Scientist: The target is a cyanophage outer membrane protein-like beta-barrel domain-containing protein: MKKIALAALALTASATPAFAGPYVESKHEFKGTDEDFSKQVHQGRVGYEWKMGKASPYIEGGLGYSVPDGGEGETFTALEIGSKYKITDSFSAYAKYENIFQKDDTRDWKVELGTKYKF

The starting nanobody, numbered sequentially along its chain, is: QVQLQESGGGLVQPGGSLRLSCAASGLTGSYNAMSWYRQAPGKERELVATTFSIVGLSQYADSVKGRFTISRDNAKNTVSLQMNSLKPEDTAVYYCNLILIRGGLVYEYWGQGTQVTVSS

Here is the predicted structure of the unmutated complex.
């Protein structure tokens, strides 16, 4: 039985088919209103993605740190599932369901659906 | 230590049906994704179906759409693959796969496989 540990930066695909694999991702947000900076949010995520024809389903988990301007930072964890669809060369879509788990046990959830058409 | 055990393989005539099952043991809590793969002799292992524990989103390889159905029993950490209208091309060893994302790491587990043979 094989285990894949992304934190070690060792991506082994010895028994893993070419159409599925792990990945890492980082996200860094700096947010504000008009001229006023409000906060920064930083996340590290690990995930696993499948390629199934036009669909690319995936799952991600992560850790994050949010620092409001002039305030103390707070950590959170994240879990997201979703899929991307390349329906035609001009038309694509996606759906995702994201959960953010705060230190105080609050769960913030989001469902996001999107489409893109290129002329 | 998560372990996966497949069952339900066997010999069946073309047009027949089989139901594979995969039970996960040693798992505290829920898995994140479970999948079925298959590997025919002399060929690369290929993804057949995948499903997520949180939502009933399931996706299938084009070669099996409409014939195979993945289902899950999350109380037992078990997934099944109902295989209908079987063809000789479906002959392969079928492997269960489980993805667990925990503590900032991706863990991948494989079963030992179960043989499915479709022959007249």

Colleague: All the structures and binding outcomes here are computed predictions, not measurements.

Scientist: What does I99L, in the binder's CDR3 loop, do?

Colleague: Computed binding goes down. I99 rests against the target's aromatic Y48 and W50, while the leucine mutant cannot be placed reliably on the target. The two side chains are equally large and both hydrophobic, so the position of the branch may matter.

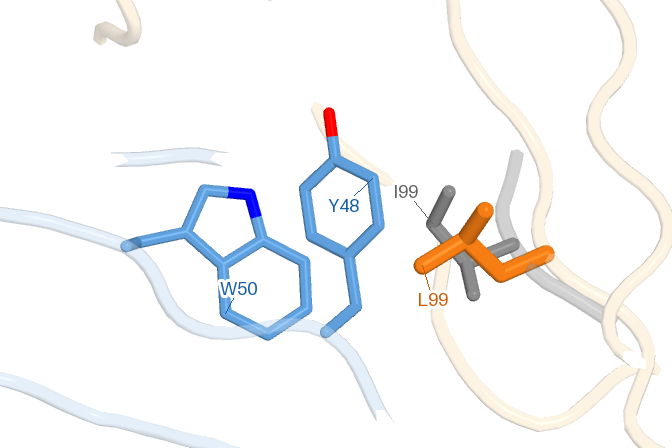
I99L beside target Y48 and W50, with the old side chain gray, the new one orange and target residues blue. The close-ups each come from a single predicted structure, whose polar contacts are dashed; only those that persist from model to model count as bonds in the text.

Scientist: What about S35A in CDR1, V55H in CDR2, and I101D and G104R in CDR3, together?

Colleague: Computed binding drops sharply. Originally, binder V55 meets target I81 and Y97, and binder I101 meets target I59 and E60. Binder S35 and G104 just graze target W50 and V46, respectively. The mutant has no dependable placement. Aspartate near the acidic E60 could be unfavorable, but no single mutation can be blamed.

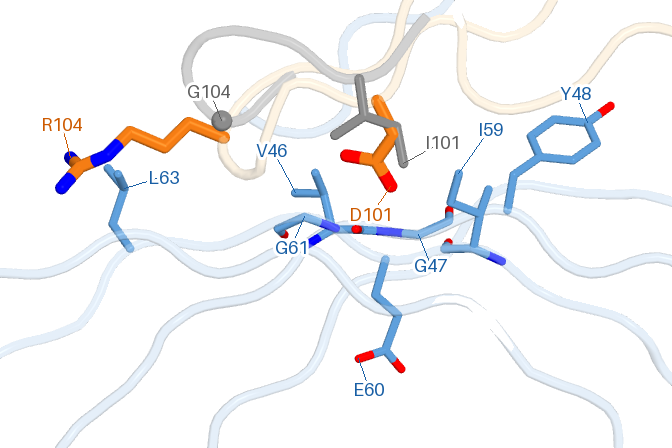
G104R and I101D overlaid on the earlier pose, with target V46, I59, E60 and L63.

Scientist: And E108Y in CDR3?

Colleague: That lowers computed binding. E108 lies against target Y48 and hydrogen-bonds to it. A bulky, neutral tyrosine may not reproduce that arrangement, though the mutant's position is too uncertain to tell.

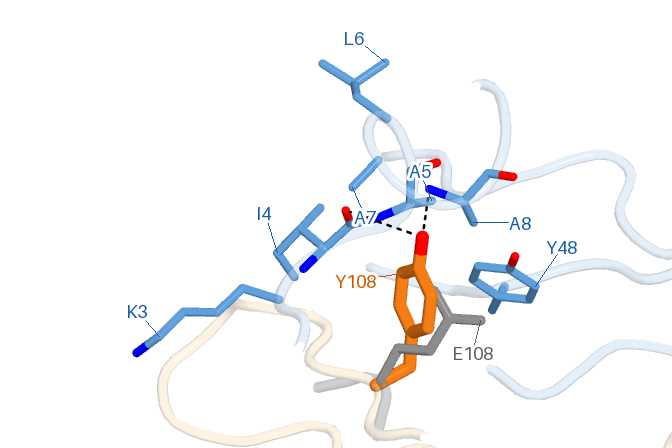
E108Y with target Y48 and residues K3 through A8.

Scientist: Suppose N32F, F52L, Q59D and I99W are combined across the three loops.

Colleague: Computed binding falls a long way. Binder F52 normally nestles among target W50, P57, Y58, I59 and I81. Binder N32 touches target I59, binder Q59 touches target M52 and P57, and I99 has its aromatic partners. No convincing complex emerges afterward. Losing the well-surrounded F52 ring is one plausible cause, but the effects are mixed together.

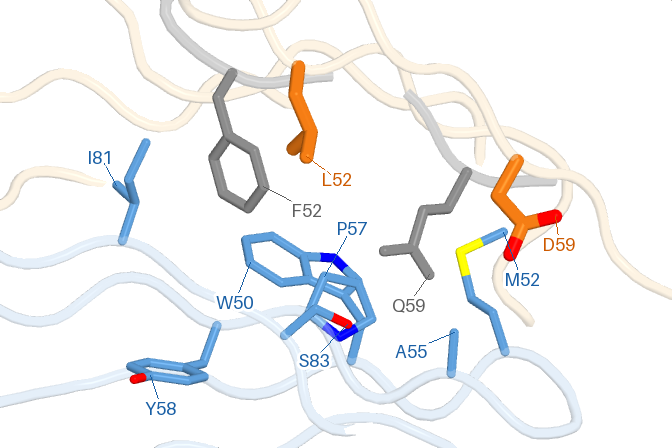
F52L and Q59D among target W50, M52, P57, Y58 and I81.

Scientist: How does I99Y fare alone?

Colleague: Computed binding goes down steeply. Isoleucine's contacts with target Y48 and W50 give way to an uncertain binding arrangement. Aromatic neighbors do not guarantee that another ring will fit, and tyrosine may be the wrong shape here.

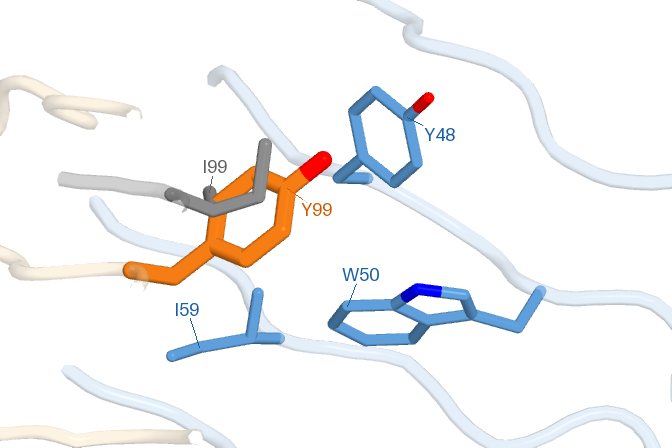
I99Y near target Y48, W50 and I59.

Scientist: And I99D?

Colleague: Computed binding goes down, and again the mutant has no reliable placement. A charged carboxylate is costly to take out of water, so it probably substitutes poorly for isoleucine against the target's Y48 and W50 rings.

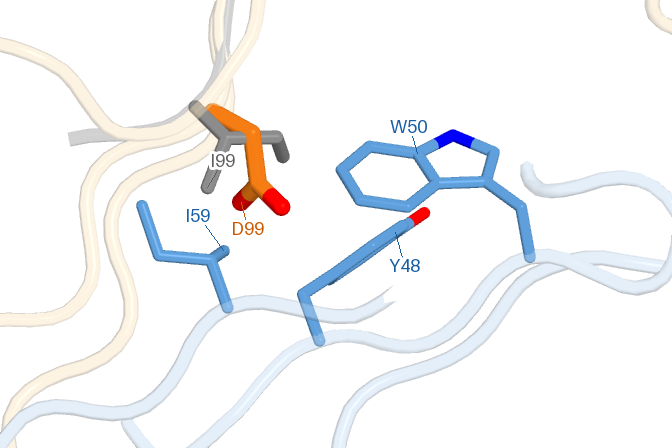
I99D overlaid on the earlier pose, with target Y48, W50 and I59.

Scientist: What happens with G104P in CDR3?

Colleague: It brings computed binding down, so the starting sequence remains the working design. Glycine only brushes target V46, and proline's contacts cannot be assigned with confidence. Proline restricts the backbone, which may disturb the loop's shape.

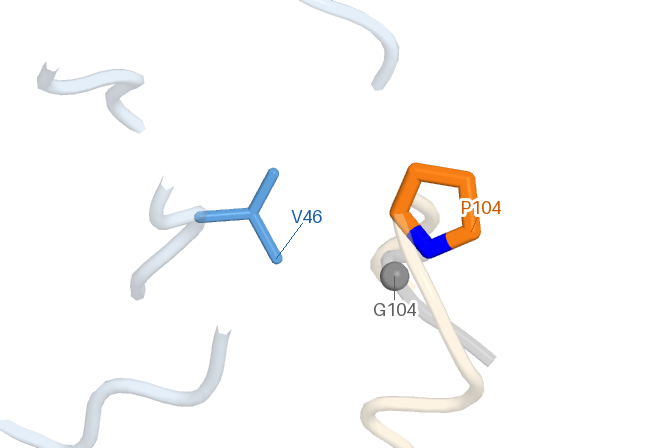
G104P next to target V46.

Scientist: And G104L at the same position?

Colleague: Computed binding goes up. Where glycine hardly reached V46, leucine lies across target G44, R45, V46, G62 and L63. The target's glycines have no side chains, so they probably leave room for a hydrophobic group to settle beside V46 and L63. G104L joins the working design.

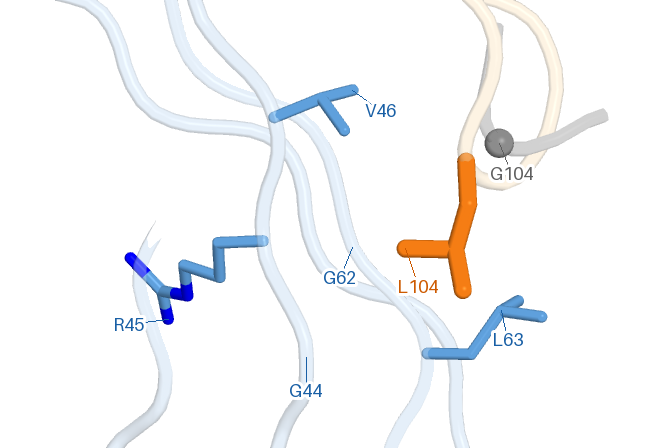
G104L with target G44, R45, V46, G62 and L63.

Scientist: What does N32Q in CDR1 do on that background?

Colleague: Computed binding declines. Glutamine touches target I59 as asparagine did, but contacts disappear elsewhere: binder L47 with target F19, binder F52 with target Y58, and binder I99 with target W50. The longer amide may shift how the nanobody sits. N32 stays.

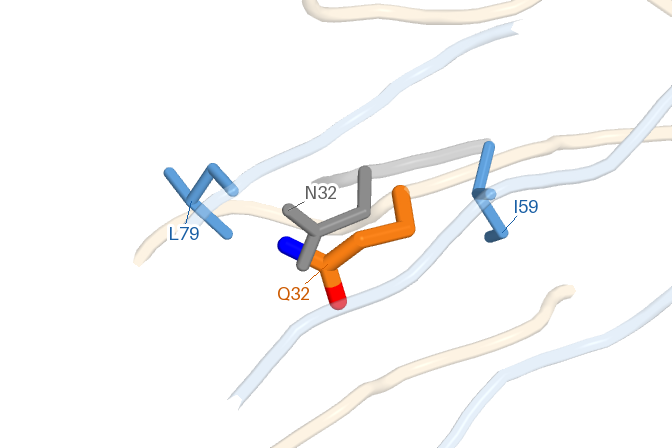
N32Q near target I59 and L79.

Scientist: And its neighbor, with Y31W?

Colleague: Computed binding rises, and W31 enters the working design. Tryptophan offers a larger aromatic surface, but neither residue touches the target consistently at this stage, so the contacts do not explain the gain.

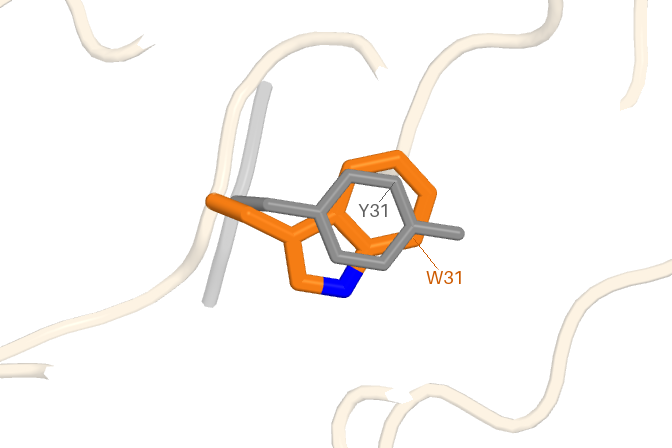
Y31W, with no target residue close enough to be drawn.

Scientist: Back in CDR3, what about I99F?

Colleague: Computed binding goes down. Phenylalanine keeps target Y48 and W50 and adds I4, while target G62 gains a backbone hydrogen bond with binder G103 and contact with binder L104. However, binder S35 loses its hydrogen bond to W50, and binder E108 loses both its bond and its packing with Y48. Those losses may outweigh the gains.

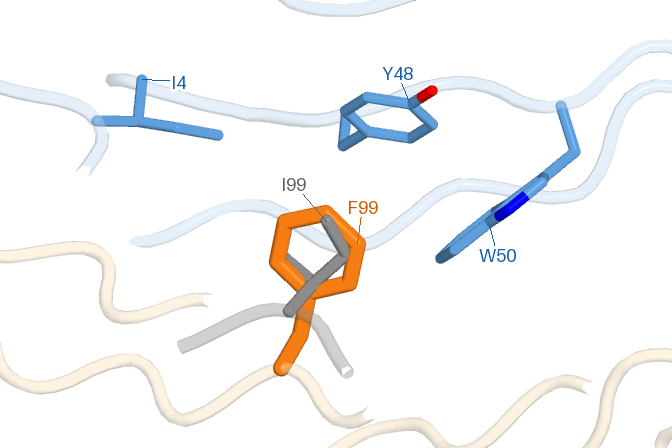
I99F with target I4, Y48 and W50.

Scientist: How about V55I and L57T in CDR2, with L104G and V106I in CDR3?

Colleague: Together they reduce computed binding. Binder I55 retains target I81 and Y97, and binder I106 extends from target V46 to P22 and G47. Threonine loses leucine's faint touch on target Y85, and glycine gives up target G44, R45 and L63, only skimming V46. Undoing the earlier leucine gain likely contributes, though this mutant does not isolate it.

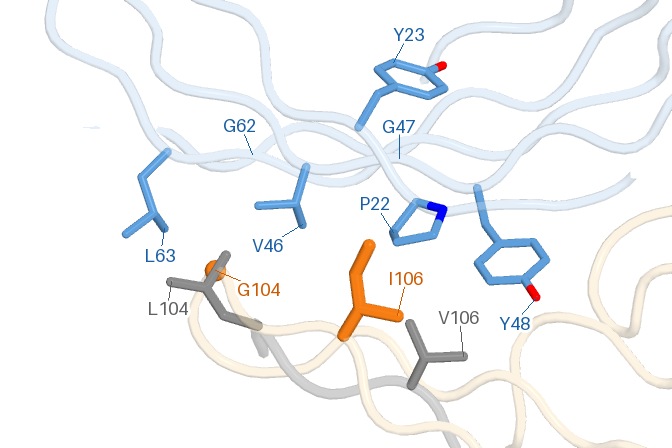
V106I and L104G with target P22, V46, G47 and L63.

Scientist: What does V106Y do by itself?

Colleague: Computed binding stays about level. Tyrosine trades target V46 for Y48, and binder A33 picks up target I59. Meanwhile, binder S35 loses its hydrogen bond to target W50, and binder I54 and L104 lose target L79 and V46, respectively. The changes may roughly cancel, and the working design keeps valine.

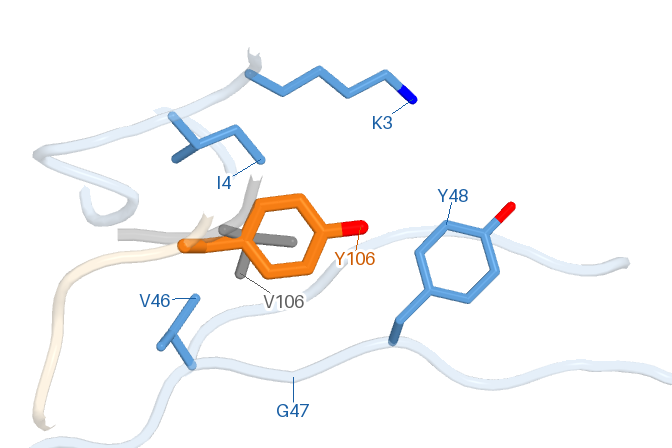
V106Y near target V46, G47 and Y48.

Scientist: And V106Y with I101N, plus T50Y and Q59M in CDR2?

Colleague: There is a large fall in computed binding. Beforehand, binder T50 lightly touches target W50, M52 and P57, and binder Q59 meets the latter two and hydrogen-bonds to target Y85. Binder I101 lies on target I59 and E60, and V106 on target V46. The mutant's placement is unresolved. Tyrosine might crowd position 50, methionine lacks glutamine's hydrogen-bonding amide, and asparagine offers less hydrophobic surface, but their shares are unknown.

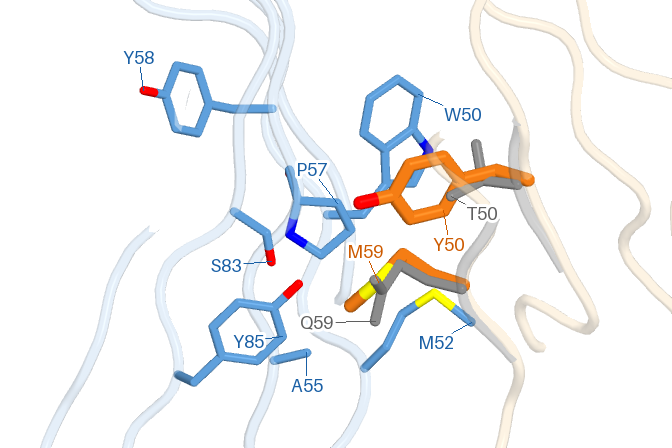
Q59M and T50Y overlaid on the earlier pose, with target W50, M52, P57 and Y85.

Scientist: What about N32W in CDR1?

Colleague: It sends computed binding up and is carried forward. Tryptophan itself only grazes target I59, which asparagine contacted more fully. Its neighbor W31, however, now lies against target L79, E80 and I81, while binder I54 lets go of L79. The benefit may be indirect, with the bulky residue helping to position W31.

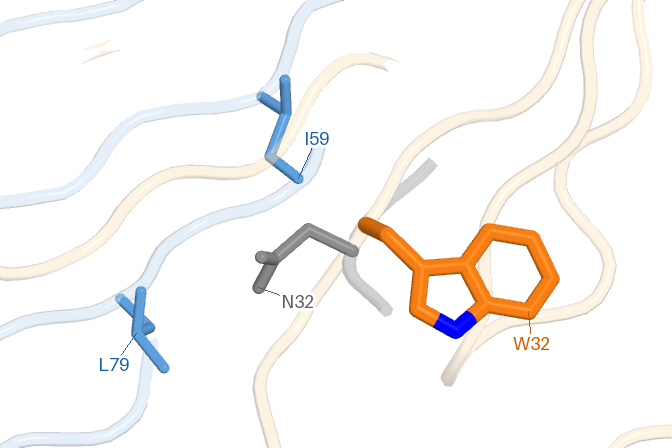
N32W beside target I59 and L79.

Scientist: How does I99L behave in this working design?

Colleague: Computed binding goes down again. Leucine still touches target Y48 and W50, but binder E108 loses its hydrogen bond to Y48. Binder T50 shifts from target W50 to M52 and P57, and binder I101 exchanges target V46 for L79. The altered branching seems to unsettle neighboring contacts, and isoleucine stays.

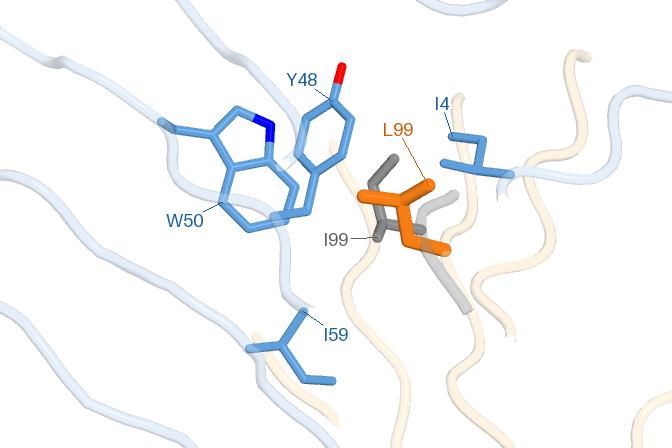
I99L with target I4, Y48, W50 and I59.

Scientist: And I99L alongside L100F in CDR3, with I54P and L57M in CDR2?

Colleague: Computed binding goes up, and all four are kept. Binder I54 rested on target Y97, whereas proline only skims it and I81. Methionine keeps leucine's contacts with target G82 and S83. Binder L99 retains target Y48 but not W50, and position 100 has no consistent contact either way. Binder S35 also loses its hydrogen bond to W50, T50 its packing on that ring, and F52 its contact with target Y58. These contacts do not explain the gain, and no one mutation earns the credit.

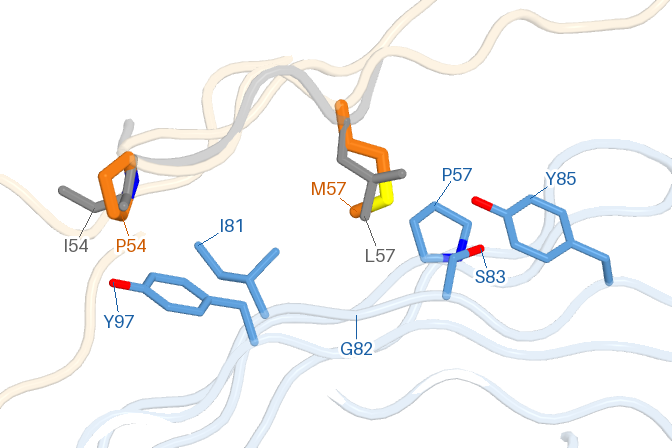
L57M and I54P with target I81, G82, S83 and Y97.

Scientist: Which design is best overall?

Colleague: That one, with computed binding far above the start. It carries Y31W, N32W, I54P, L57M, I99L, L100F and G104L: QVQLQESGGGLVQPGGSLRLSCAASGLTGSWWAMSWYRQAPGKERELVATTFSPVGMSQYADSVKGRFTISRDNAKNTVSLQMNSLKPEDTAVYYCNLLFIRGLLVYEYWGQGTQVTVSS

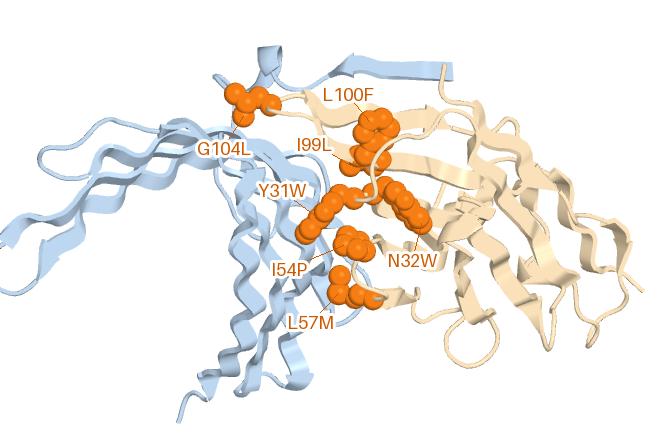
The final complex, with the target pale blue, the binder pale orange and side chains that differ from the start as orange spheres.

Scientist: So what does this target want from a binder?

Colleague: The predictions favor broad, mostly hydrophobic coverage of its strands. In CDR3, that means leucine at 104 over target G44, R45, V46 and L63, with aliphatic I101 and V106 also meeting V46. In CDR1, they favor tryptophans at 31 and 32, with W31 ultimately reaching target L79, E80, I81, Y97 and N99.

The best design also keeps aromatic F52 against target W50, P57 and I81, and Q59 against target M52, A55 and P57. Binder V55 covers target Y97, and binder M57 covers target G82 and S83. From the framework, Y37 hydrogen-bonds to target W50 and L47 rests against it. None of these positions is tested alone, so their preferences are less certain.

At binder position 99, beside target Y48, the predictions favor a medium-sized aliphatic side chain over a ring or a negative charge. Isoleucine beats leucine in single swaps, and leucine appears in an improved design only with other mutations. The predictions also argue against proline at 104, glutamine at 32 and tyrosine at 108, and against combinations that make I101 polar or remove the F52 ring.